# Fitting an antibody to a helical face of a DUF2249 protein

How does an antibody grip a helical surface where tyrosine rings lie among glutamines and charged side chains? The rings offer area to bury, but polar groups give up water when covered and need new partners. That was the problem posed by this bacterial DUF2249 domain-containing protein.

Target sequence: MNQQTFRANIDVRSIRPQERHPLIFRTFYELEPGEALLLTNDHDPKPLYYQFQQEQGENFNWQYLEEGPEIWQVQISKLG

Starting antibody Fv: VH: QVQLVQSGAEVKKPGSSVKVSCKASGGSIRYYGISWVRQAPGQGLEWMGGILPVLDRINYAQKFQGRVTITADESTSTAYMELSSLRSEDTAVYYCARSAGLYDAFGFWGQGTLVTVSS VL: DIVMTQSPDSLAVSLGERATINCKSSQSLTFDNSKYYFLAWYQQKPGQPPKLLIYWASIRNSGVPDRFSGSGSGTDFTLTISSLQAEDVAVYYCQQFFSLPFTFGQGTKVEIK

Folding the sequences together gives this model.
């Protein structure tokens, strides 16, 4: 059983490219510790992972739920 | 479409301070990185520092540490940069720039503010 | 501080010809030999602020013509304008956003020959 609390589902496939990262980061900042967002994308969002790693360090968790090839889903959780 | 609108040009004497504003039209600055980048006449770009208001995180380039203060007023969607103890080599155009988080490229730039320091 | 070095400092190119600008970082701009480099390219025209062209070394920003492309790996990066247009006359800067303080290359002025 998934014990994470999802606050938001963000499907970036319908979002203009320049608005994607701002919305994802804003949603993450609004999470309480223990909450998560679900990201849906049409490709591996790996650059976003490295941005979170550099900015957040150990305060986030990144879990692939679906790894393509057509649909990618990542659970992004706030830890601290 | 987000626009960053900066305060007008300033002429200052050596030893004084200047405070430049950067207002985000059409949105909040709370969730975005706001950096300050300057460009002396005929020269390249130099990052001075930045703020991410939602995390209360402020970073300064070591060169400006002690002379620069970067703040944000979320109620007016305005970031500020204050540079003290001005010298003639501080004559430059000062830009604000926005990023999605701290470690991202600068997708939006203000129009620039010319600060001239002369005796 | 990561030093960003561009070459050449200036270059003159005939309309419709290829312009190539190089940028070298003093150290790696990524984690763990990843292919995702924290590098951006900007265009600046006289009297204007910089404009983001390329980020993550190779991703074109929205609205940027496809004649602009970025490439490179490790510490060596390239901005290419495949067919120079009159409106491409500008100074181009590379910039790393990997480590604080963020740093820019010294710029490359592109002119029509």
């Amino acid at each position: 059983m998934n014990q994470q609390t999802f606050r938001a589902n963000i499907d970036v496939r319908s979002i203009r490219p320049q608005e994607r990262h701002p919305l994802i980061f804003r949603t993450f900042y609004e999470l309480e510790p223990g909450e998560a967002l679900l990201l849906t994308n049409d490709h591996d969002p790996k650059p976003l992972y490295y941005q979170f790693q550099q900015e957040q360090g150990e305060n986030f968790n990144w879990q692939y739920l679906e790894e393509g090839p057509e649909i990618w889903q990542v659970q992004i959780s706030k830890l601290g | 479409q987000v626009q960053l609108v900066q305060s007008g040009a300033e002429v200052k004497k050596p030893g004084s301070s200047v405070k430049v504003s950067c207002k985000a039209s059409g949105g909040s600055i709370r969730y975005y990185g706001i950096s300050w980048v300057r460009q002396a006449p005929g020269q390249g770009l130099e990052w001075m520092g930045g703020i991410l208001p939602v995390l209360d995180r402020i970073n300064y380039a070591q060169k400006f540490q002690g002379r620069v203060t970067i703040t944000a007023d979320e109620s007016t969607s305005t970031a500020y940069m204050e540079l003290s103890s001005l010298r003639s080599e501080d004559t430059a155009v000062y830009y604000c720039a926005r990023s999605a988080g701290l470690y991202d490229a600068f997708g939006f730039w203000g129009q620039g503010t010319l600060v001239t320091v002369s005796s | 501080d990561i030093v960003m070095t561009q070459s050449p400092d200036s270059l003159a190119v005939s309309l419709g010809e290829r312009a190539t600008i190089n940028c070298k970082s003093s150290q790696s701009l990524t984690f763990d030999n990843s292919k995702y480099y924290f590098l951006a390219w900007y265009q600046q025209k006289p009297g204007q602020p910089p404009k983001l062209l390329i980020y993550w070394a190779s991703i074109r920003n929205s609205g940027v013509p496809d004649r602009f492309s970025g490439s490179g790996s490790g510490t060596d990066f390239t901005l290419t304008i495949s067919s120079l247009q009159a409106e491409d006359v500008a100074v181009y800067y590379c910039q790393q956003f990997f480590s604080l303080p963020f740093t820019f290359g010294q710029g490359t002025k592109v002119e029509i020959k």

All structures and outcomes were computed predictions, not measurements. H: and L: mark the antibody's heavy and light chains, each numbered sequentially, and target residues have no prefix.

At the start, CDR-H1 and CDR-H2 gathered around Y29, CDR-H3 reached Q51, Q54 and E55, and the light chain surrounded Y50. Each variant was made from, and compared with, the best design so far, called the baseline.

## Variant 1

H:L55->H + L:F31->M replaced a leucine lying against Y29 and E55 and a ring against Y50 and Q54. The pair was predicted to be tolerated, ranking about level, and the baseline stayed. Histidine kept only Y29, while methionine added Q53, so a loss may have offset a gain.

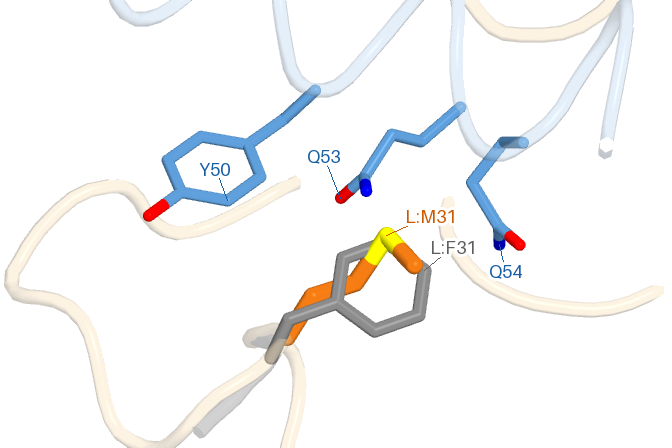
L:F31->M beside Y50, Q53 and Q54, with the old side chain gray, the new one orange and target residues blue. Throughout, dashed lines are the polar contacts of just the one model drawn; some don't hold up in repeat predictions, and the text doesn't count them.

## Variant 2

In H:Y32->R + H:G101->Y + L:F38->K, the old rings touched P22 and Y50 respectively, and the glycine grazed Y29 and E55. This variant ranked far worse. It could not be placed reliably, leaving lost aromatic packing and crowding at the glycine as conjectures.

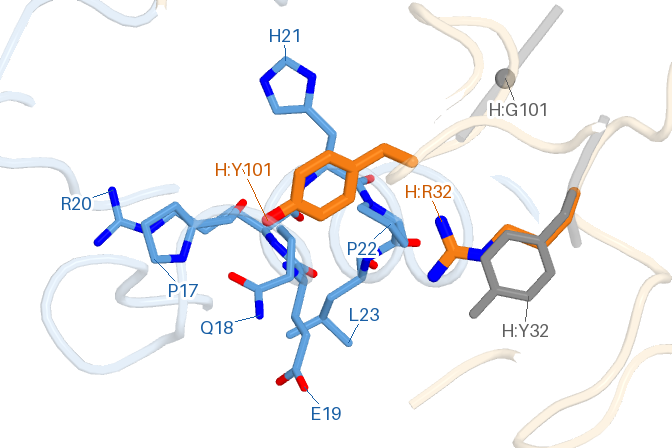
H:G101->Y + H:Y32->R laid onto the baseline pose, near Q18, H21 and P22.

## Variant 3

H:L55->Q + L:F31->I again changed the leucine on Y29 and E55 and the phenylalanine on Y50 and Q54. It ranked better and became the baseline. Glutamine kept Y29, and isoleucine covered Y50, Q53 and Q54. Meanwhile Q51 traded its hydrogen bond with H:D104 for one with the H:A100 backbone. Methionine had also reached Q53, so the difference may lie in isoleucine's stiffer, branched shape or in the glutamine.

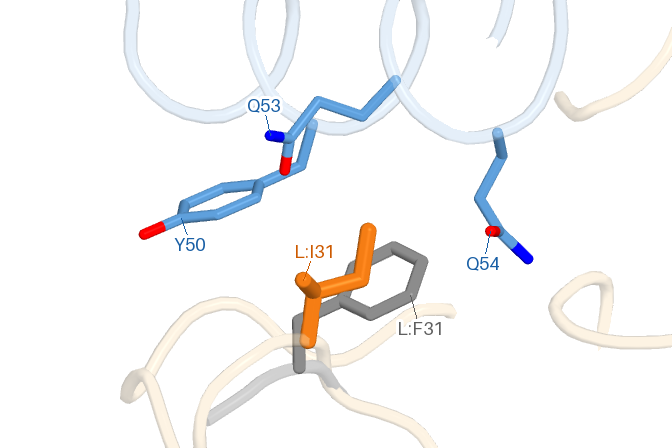
L:F31->I beside Y50, Q53 and Q54.

## Variant 4

L:I31->F + L:F38->Y + L:I59->E reversed that isoleucine substitution, altered the ring on Y50 and Q54, and charged a position brushing P47. The set was predicted to be severely damaging. L:F31 missed Q53, L:Y38 hydrogen-bonded to Q54 but left Y50, and L:E59 made no lasting contact. L:W56 also left Y50, suggesting that new hydrogen bonds did not repay the lost packing.

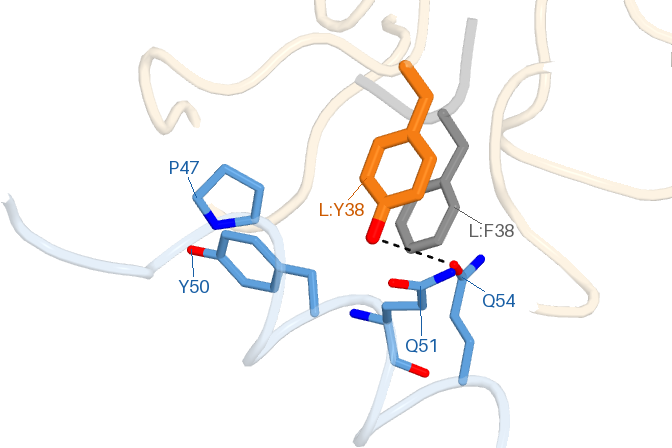
L:F38->Y among P47, Y50, Q51 and Q54.

## Variant 5

H:S28->T + L:D32->N + L:K35->G involved CDR-H1 and CDR-L1 residues with no persistent target contact. Predicted to be advantageous, all three were carried forward. Only the threonine reached the target, grazing R26. Elsewhere H:R57 gained a salt bridge to E55, and H:A100 lost its bond to Q51. The benefit was probably indirect, perhaps through loop shape.

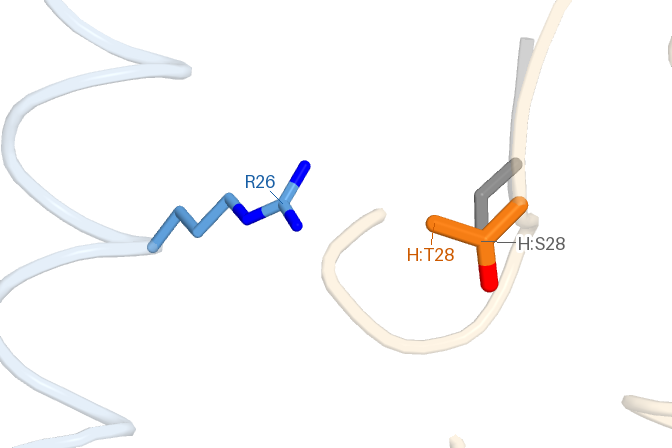
H:S28->T near R26.

## Variant 6

L:I31->W + L:Y36->M exchanged the isoleucine spanning Y50, Q53 and Q54 and the tyrosine covering K46, P47 and Y50. The ranking fell sharply. Tryptophan retained only Y50, methionine only P47, and the salt bridge to E55 disappeared. Hydrophobicity without the matching shape was apparently insufficient.

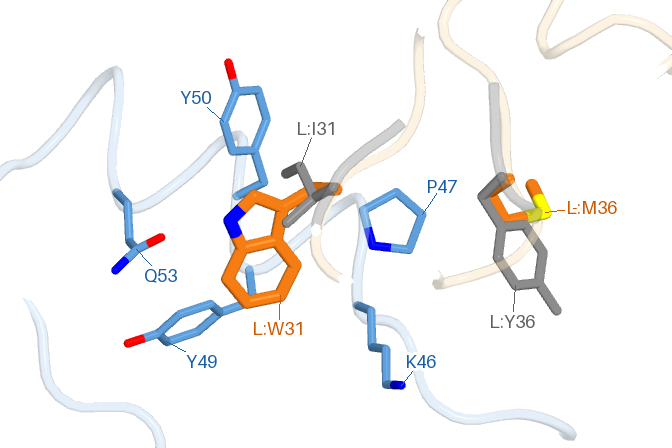
L:I31->W + L:Y36->M near K46, P47, Y50 and Q53, with the baseline laid onto the new pose.

## Variant 7

H:Y32->N + L:Y36->N + L:F98->E removed three rings: one on P22, one across K46, P47 and Y50, and one on Q54. The result ranked far worse. No dependable complex emerged, plausibly because these polar side chains could not replace broad aromatic surfaces.

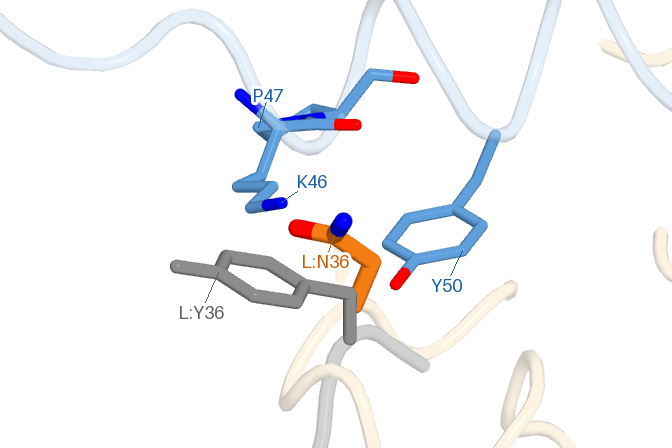
L:Y36->N laid onto the baseline pose, beside K46, P47 and Y50.

## Variant 8

With L:I31->P + L:I59->L, the residues replaced were the isoleucine on Y50, Q53 and Q54 and the one skimming P47. The pair ranked worse. Proline held only Y50, leucine had no stable contact, and L:W56 slipped off Y50. Proline's short reach or constrained backbone may have been responsible.

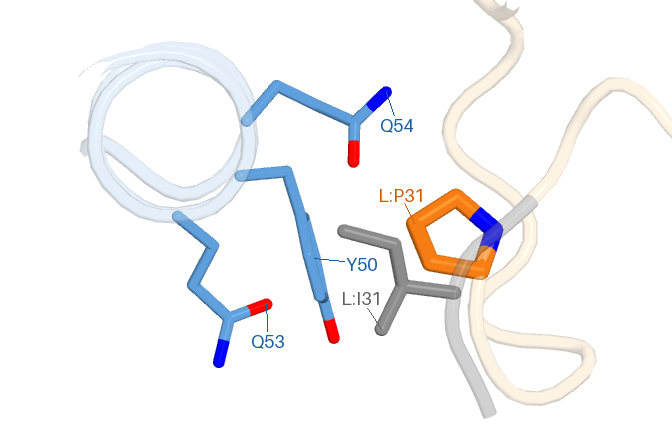
L:I31->P beside Y50, Q53 and Q54.

## Variant 9

H:D104->R + L:Y36->W + L:F98->R changed the aspartate against Q51, the tyrosine over K46, P47 and Y50, and the ring against Q54. It was predicted to be highly damaging. Yet H:R104 hydrogen-bonded to H21 and Q51, L:R98 bonded to Q54, and tryptophan kept the tyrosine's partners. The cost may have come from added positive charge, or from E55 losing its salt bridge and its bond to the H:Y103 backbone.

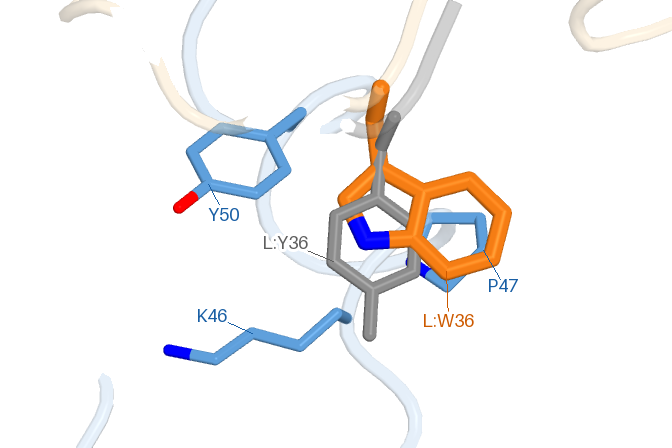
L:Y36->W beside K46, P47 and Y50.

## Variant 10

H:A105->P + H:G107->K + L:T30->S altered CDR-H3 and CDR-L1 positions that lacked steady contact with the target. This variant ranked better and took over as the baseline. Only the lysine touched the target, lightly, at Q18. H:A100 regained its bond to Q51, but H:Y32 left P22, and E55 lost both the salt bridge and the H:Y103 backbone bond. The contacts did not explain the gain, though proline may have stiffened CDR-H3. Those E55 losses alone were thus unlikely to explain variant 9.

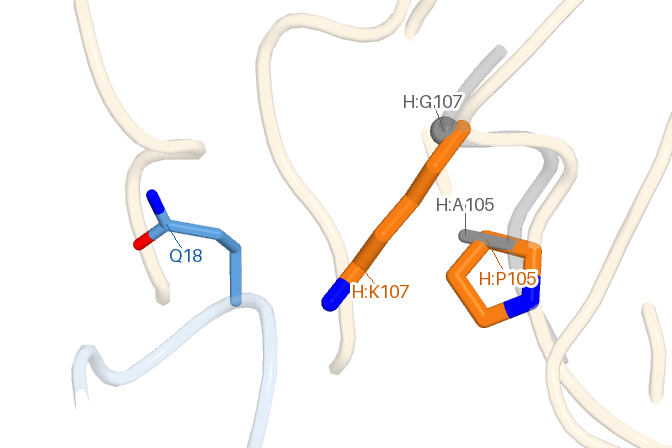
H:G107->K + H:A105->P, shown with Q18.

## Variant 11

H:L52->F + L:I31->T + L:S34->R replaced a leucine on Y29, the isoleucine on Y50, Q53 and Q54, and a serine on Y50. It ranked far below the baseline. Its placement was uncertain; larger residues may have crowded the two target tyrosines, while threonine offered less nonpolar surface.

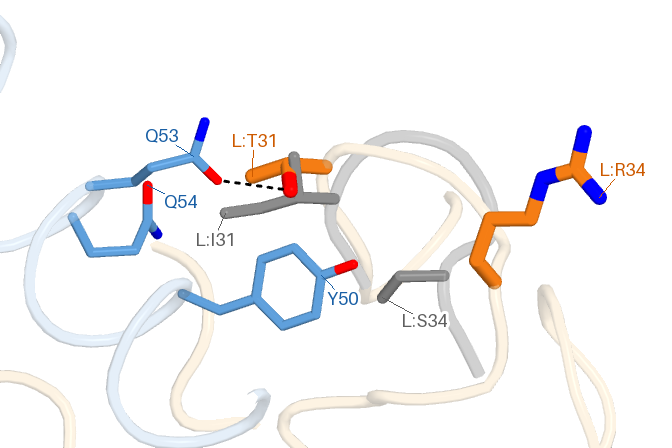
L:I31->T + L:S34->R near Y50, Q53 and Q54.

## Variant 12

H:R57->Y + H:L102->H + H:Y103->I centred on E55. The arginine had bonded to its backbone, the leucine's backbone had bonded to it, and the tyrosine had rested against it and Q54. The prediction was one of severe damage. No trustworthy pose remained, possibly because so many partners of E55 changed at once.

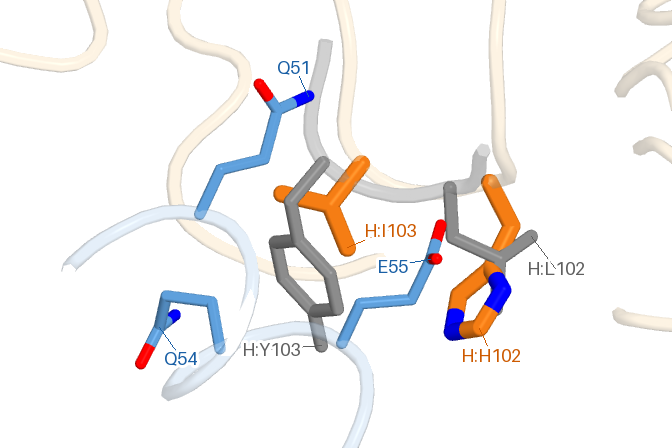
H:Y103->I + H:L102->H near Q51, Q54 and E55.

## Variant 13

In H:A100->M + H:L102->N + L:F98->Y, the original backbones bonded to Q51, E55 and Q54 respectively, and the alanine also nestled against H21 and P22. This combination ranked much worse. The binding geometry was unresolved, but new side chains could have displaced those backbones, for instance if methionine outgrew alanine's space.

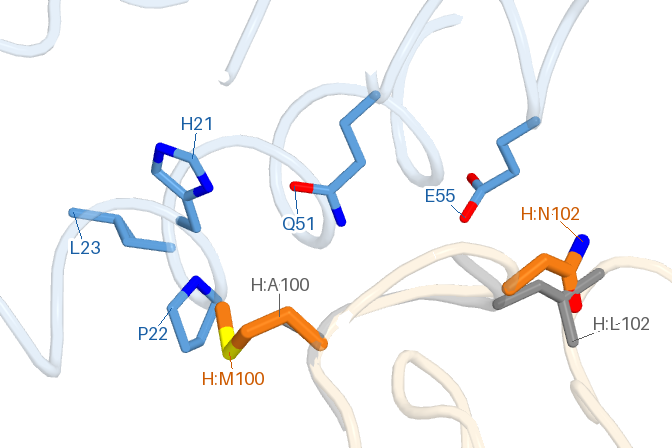
H:A100->M + H:L102->N laid onto the baseline pose, near H21, P22, Q51 and E55.

## Variant 14

H:R57->G + L:F38->R + L:F98->W changed the arginine bonded to the E55 backbone, the ring on Y50, Q51 and Q54, and the ring on Q54. Together they were predicted to be very damaging. There was no reliable structure to inspect, although glycine has no side chain to make that bond, and arginine may have suited the aromatic site poorly.

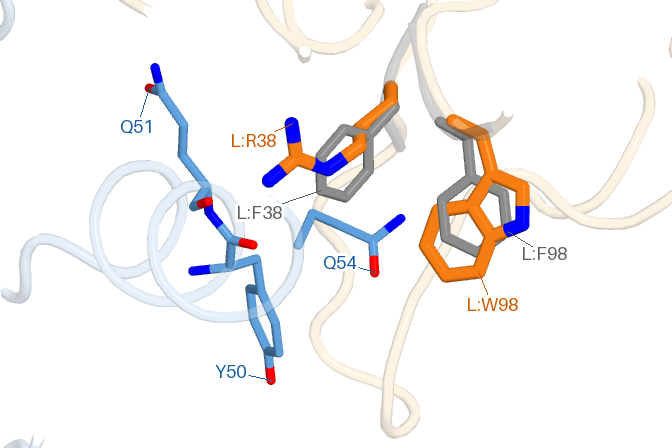
L:F38->R + L:F98->W laid onto the baseline pose, near Y50, Q51 and Q54.

## Variant 15

H:R57->N + H:A100->V shortened the arginine reaching E55 and enlarged the alanine beside H21, P22 and Q51. The pair ranked far worse. The modelled antibody shifted, with asparagine bonding to S14 and valine touching E70, while contacts to Q54, E55 and Q56 were lost. Either reduced reach or added bulk could have disfavored the earlier pose.

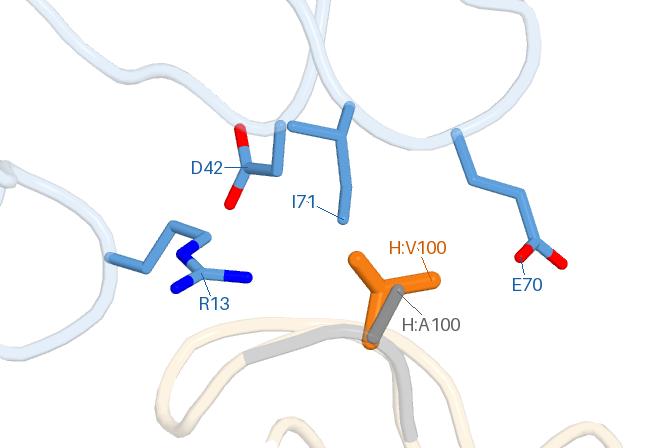
H:A100->V near R13, D42, E70 and I71, with the baseline laid onto the new pose.

## Variant 16

H:R57->Y + H:D104->R + L:Y36->E redistributed charge across the partners of E55, of Q51, and of the K46, P47 and Y50 patch. A steep drop in rank followed. The complex was too uncertain to read, but any attraction between glutamate and K46 apparently could not make up for the rest.

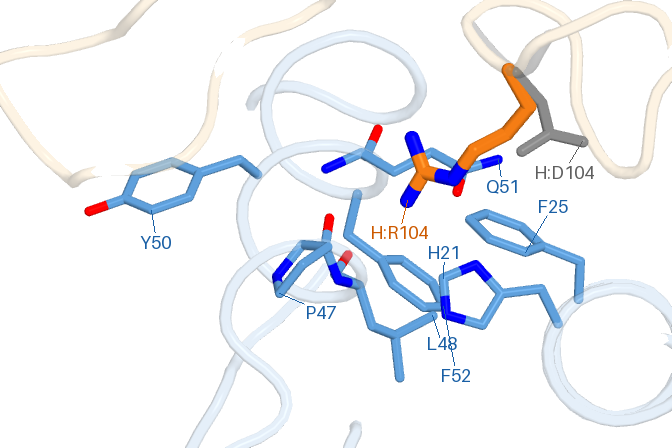
H:D104->R laid onto the baseline pose, near H21, F25, P47 and Q51.

## Variant 17

H:D104->S + L:I31->N + L:Y36->Q put neutral polar groups in place of the aspartate on Q51 and two CDR-L1 residues flanking Y50. It was predicted to be strongly damaging. No convincing pose was found, perhaps because Y50 had lost much of its nonpolar cover.

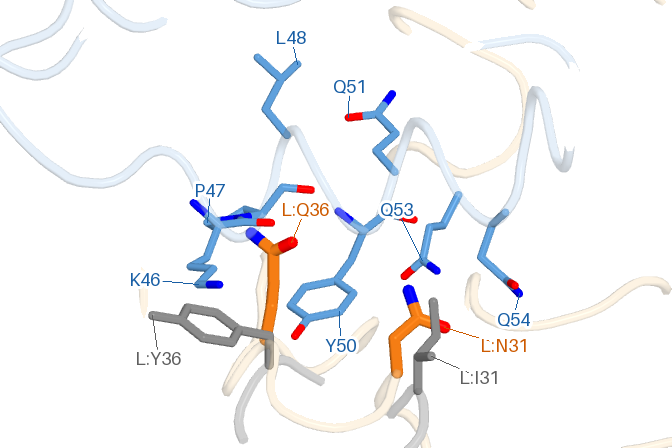
L:I31->N + L:Y36->Q laid onto the baseline pose, near K46, P47, Y50 and Q54.

## What the predictions favored

The best design was variant 10, which included the substitutions of variants 3 and 5. It ranked far better than the start and had a confidently predicted interface.

Final sequence: VH: QVQLVQSGAEVKKPGSSVKVSCKASGGTIRYYGISWVRQAPGQGLEWMGGILPVQDRINYAQKFQGRVTITADESTSTAYMELSSLRSEDTAVYYCARSAGLYDPFKFWGQGTLVTVSS VL: DIVMTQSPDSLAVSLGERATINCKSSQSLSINNSGYYFLAWYQQKPGQPPKLLIYWASIRNSGVPDRFSGSGSGTDFTLTISSLQAEDVAVYYCQQFFSLPFTFGQGTKVEIK

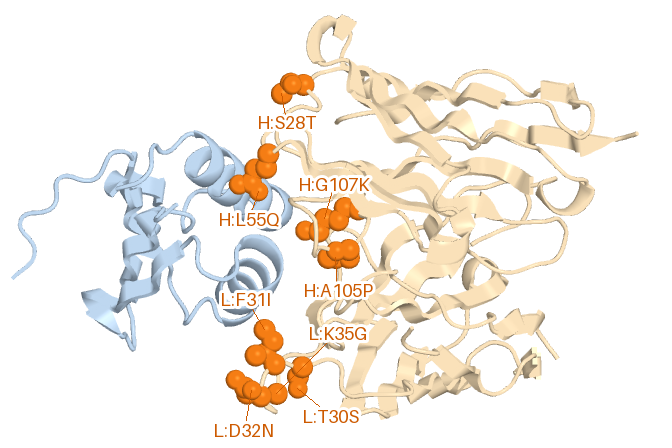
The final complex, with the target pale blue, the antibody pale orange and side chains that differ from the start as orange spheres.

Substitutions always came in groups, so preferences at single positions remained inferences. Around Y50, the predictions favored closely fitted packing: branched L:I31, small L:S34, and aromatic L:Y36 and L:F38, with L:W56 on neighbouring P47. Y29 was covered by H:Y31, aliphatic H:L52 and H:V54, and H:Q55, which also bonded to Q56. H:Y31, H:V54 and L:W56 were never varied.

The polar residues Q51, Q54 and E55 took hydrogen bonds from the backbones of H:A100, L:F98 and H:L102. The favored designs kept H:A100 small, L:F98 and H:Y103 aromatic, H:D104 against Q51, and the long H:R57 reaching the E55 backbone.

The combinations to avoid put polar or charged residues in place of contacting rings, or added bulk at small interface positions, and extra hydrogen bonds were no guarantee of a better rank. Predicted gains came from refitting H:Q55 and L:I31 together, and from loop substitutions that hardly touched the target.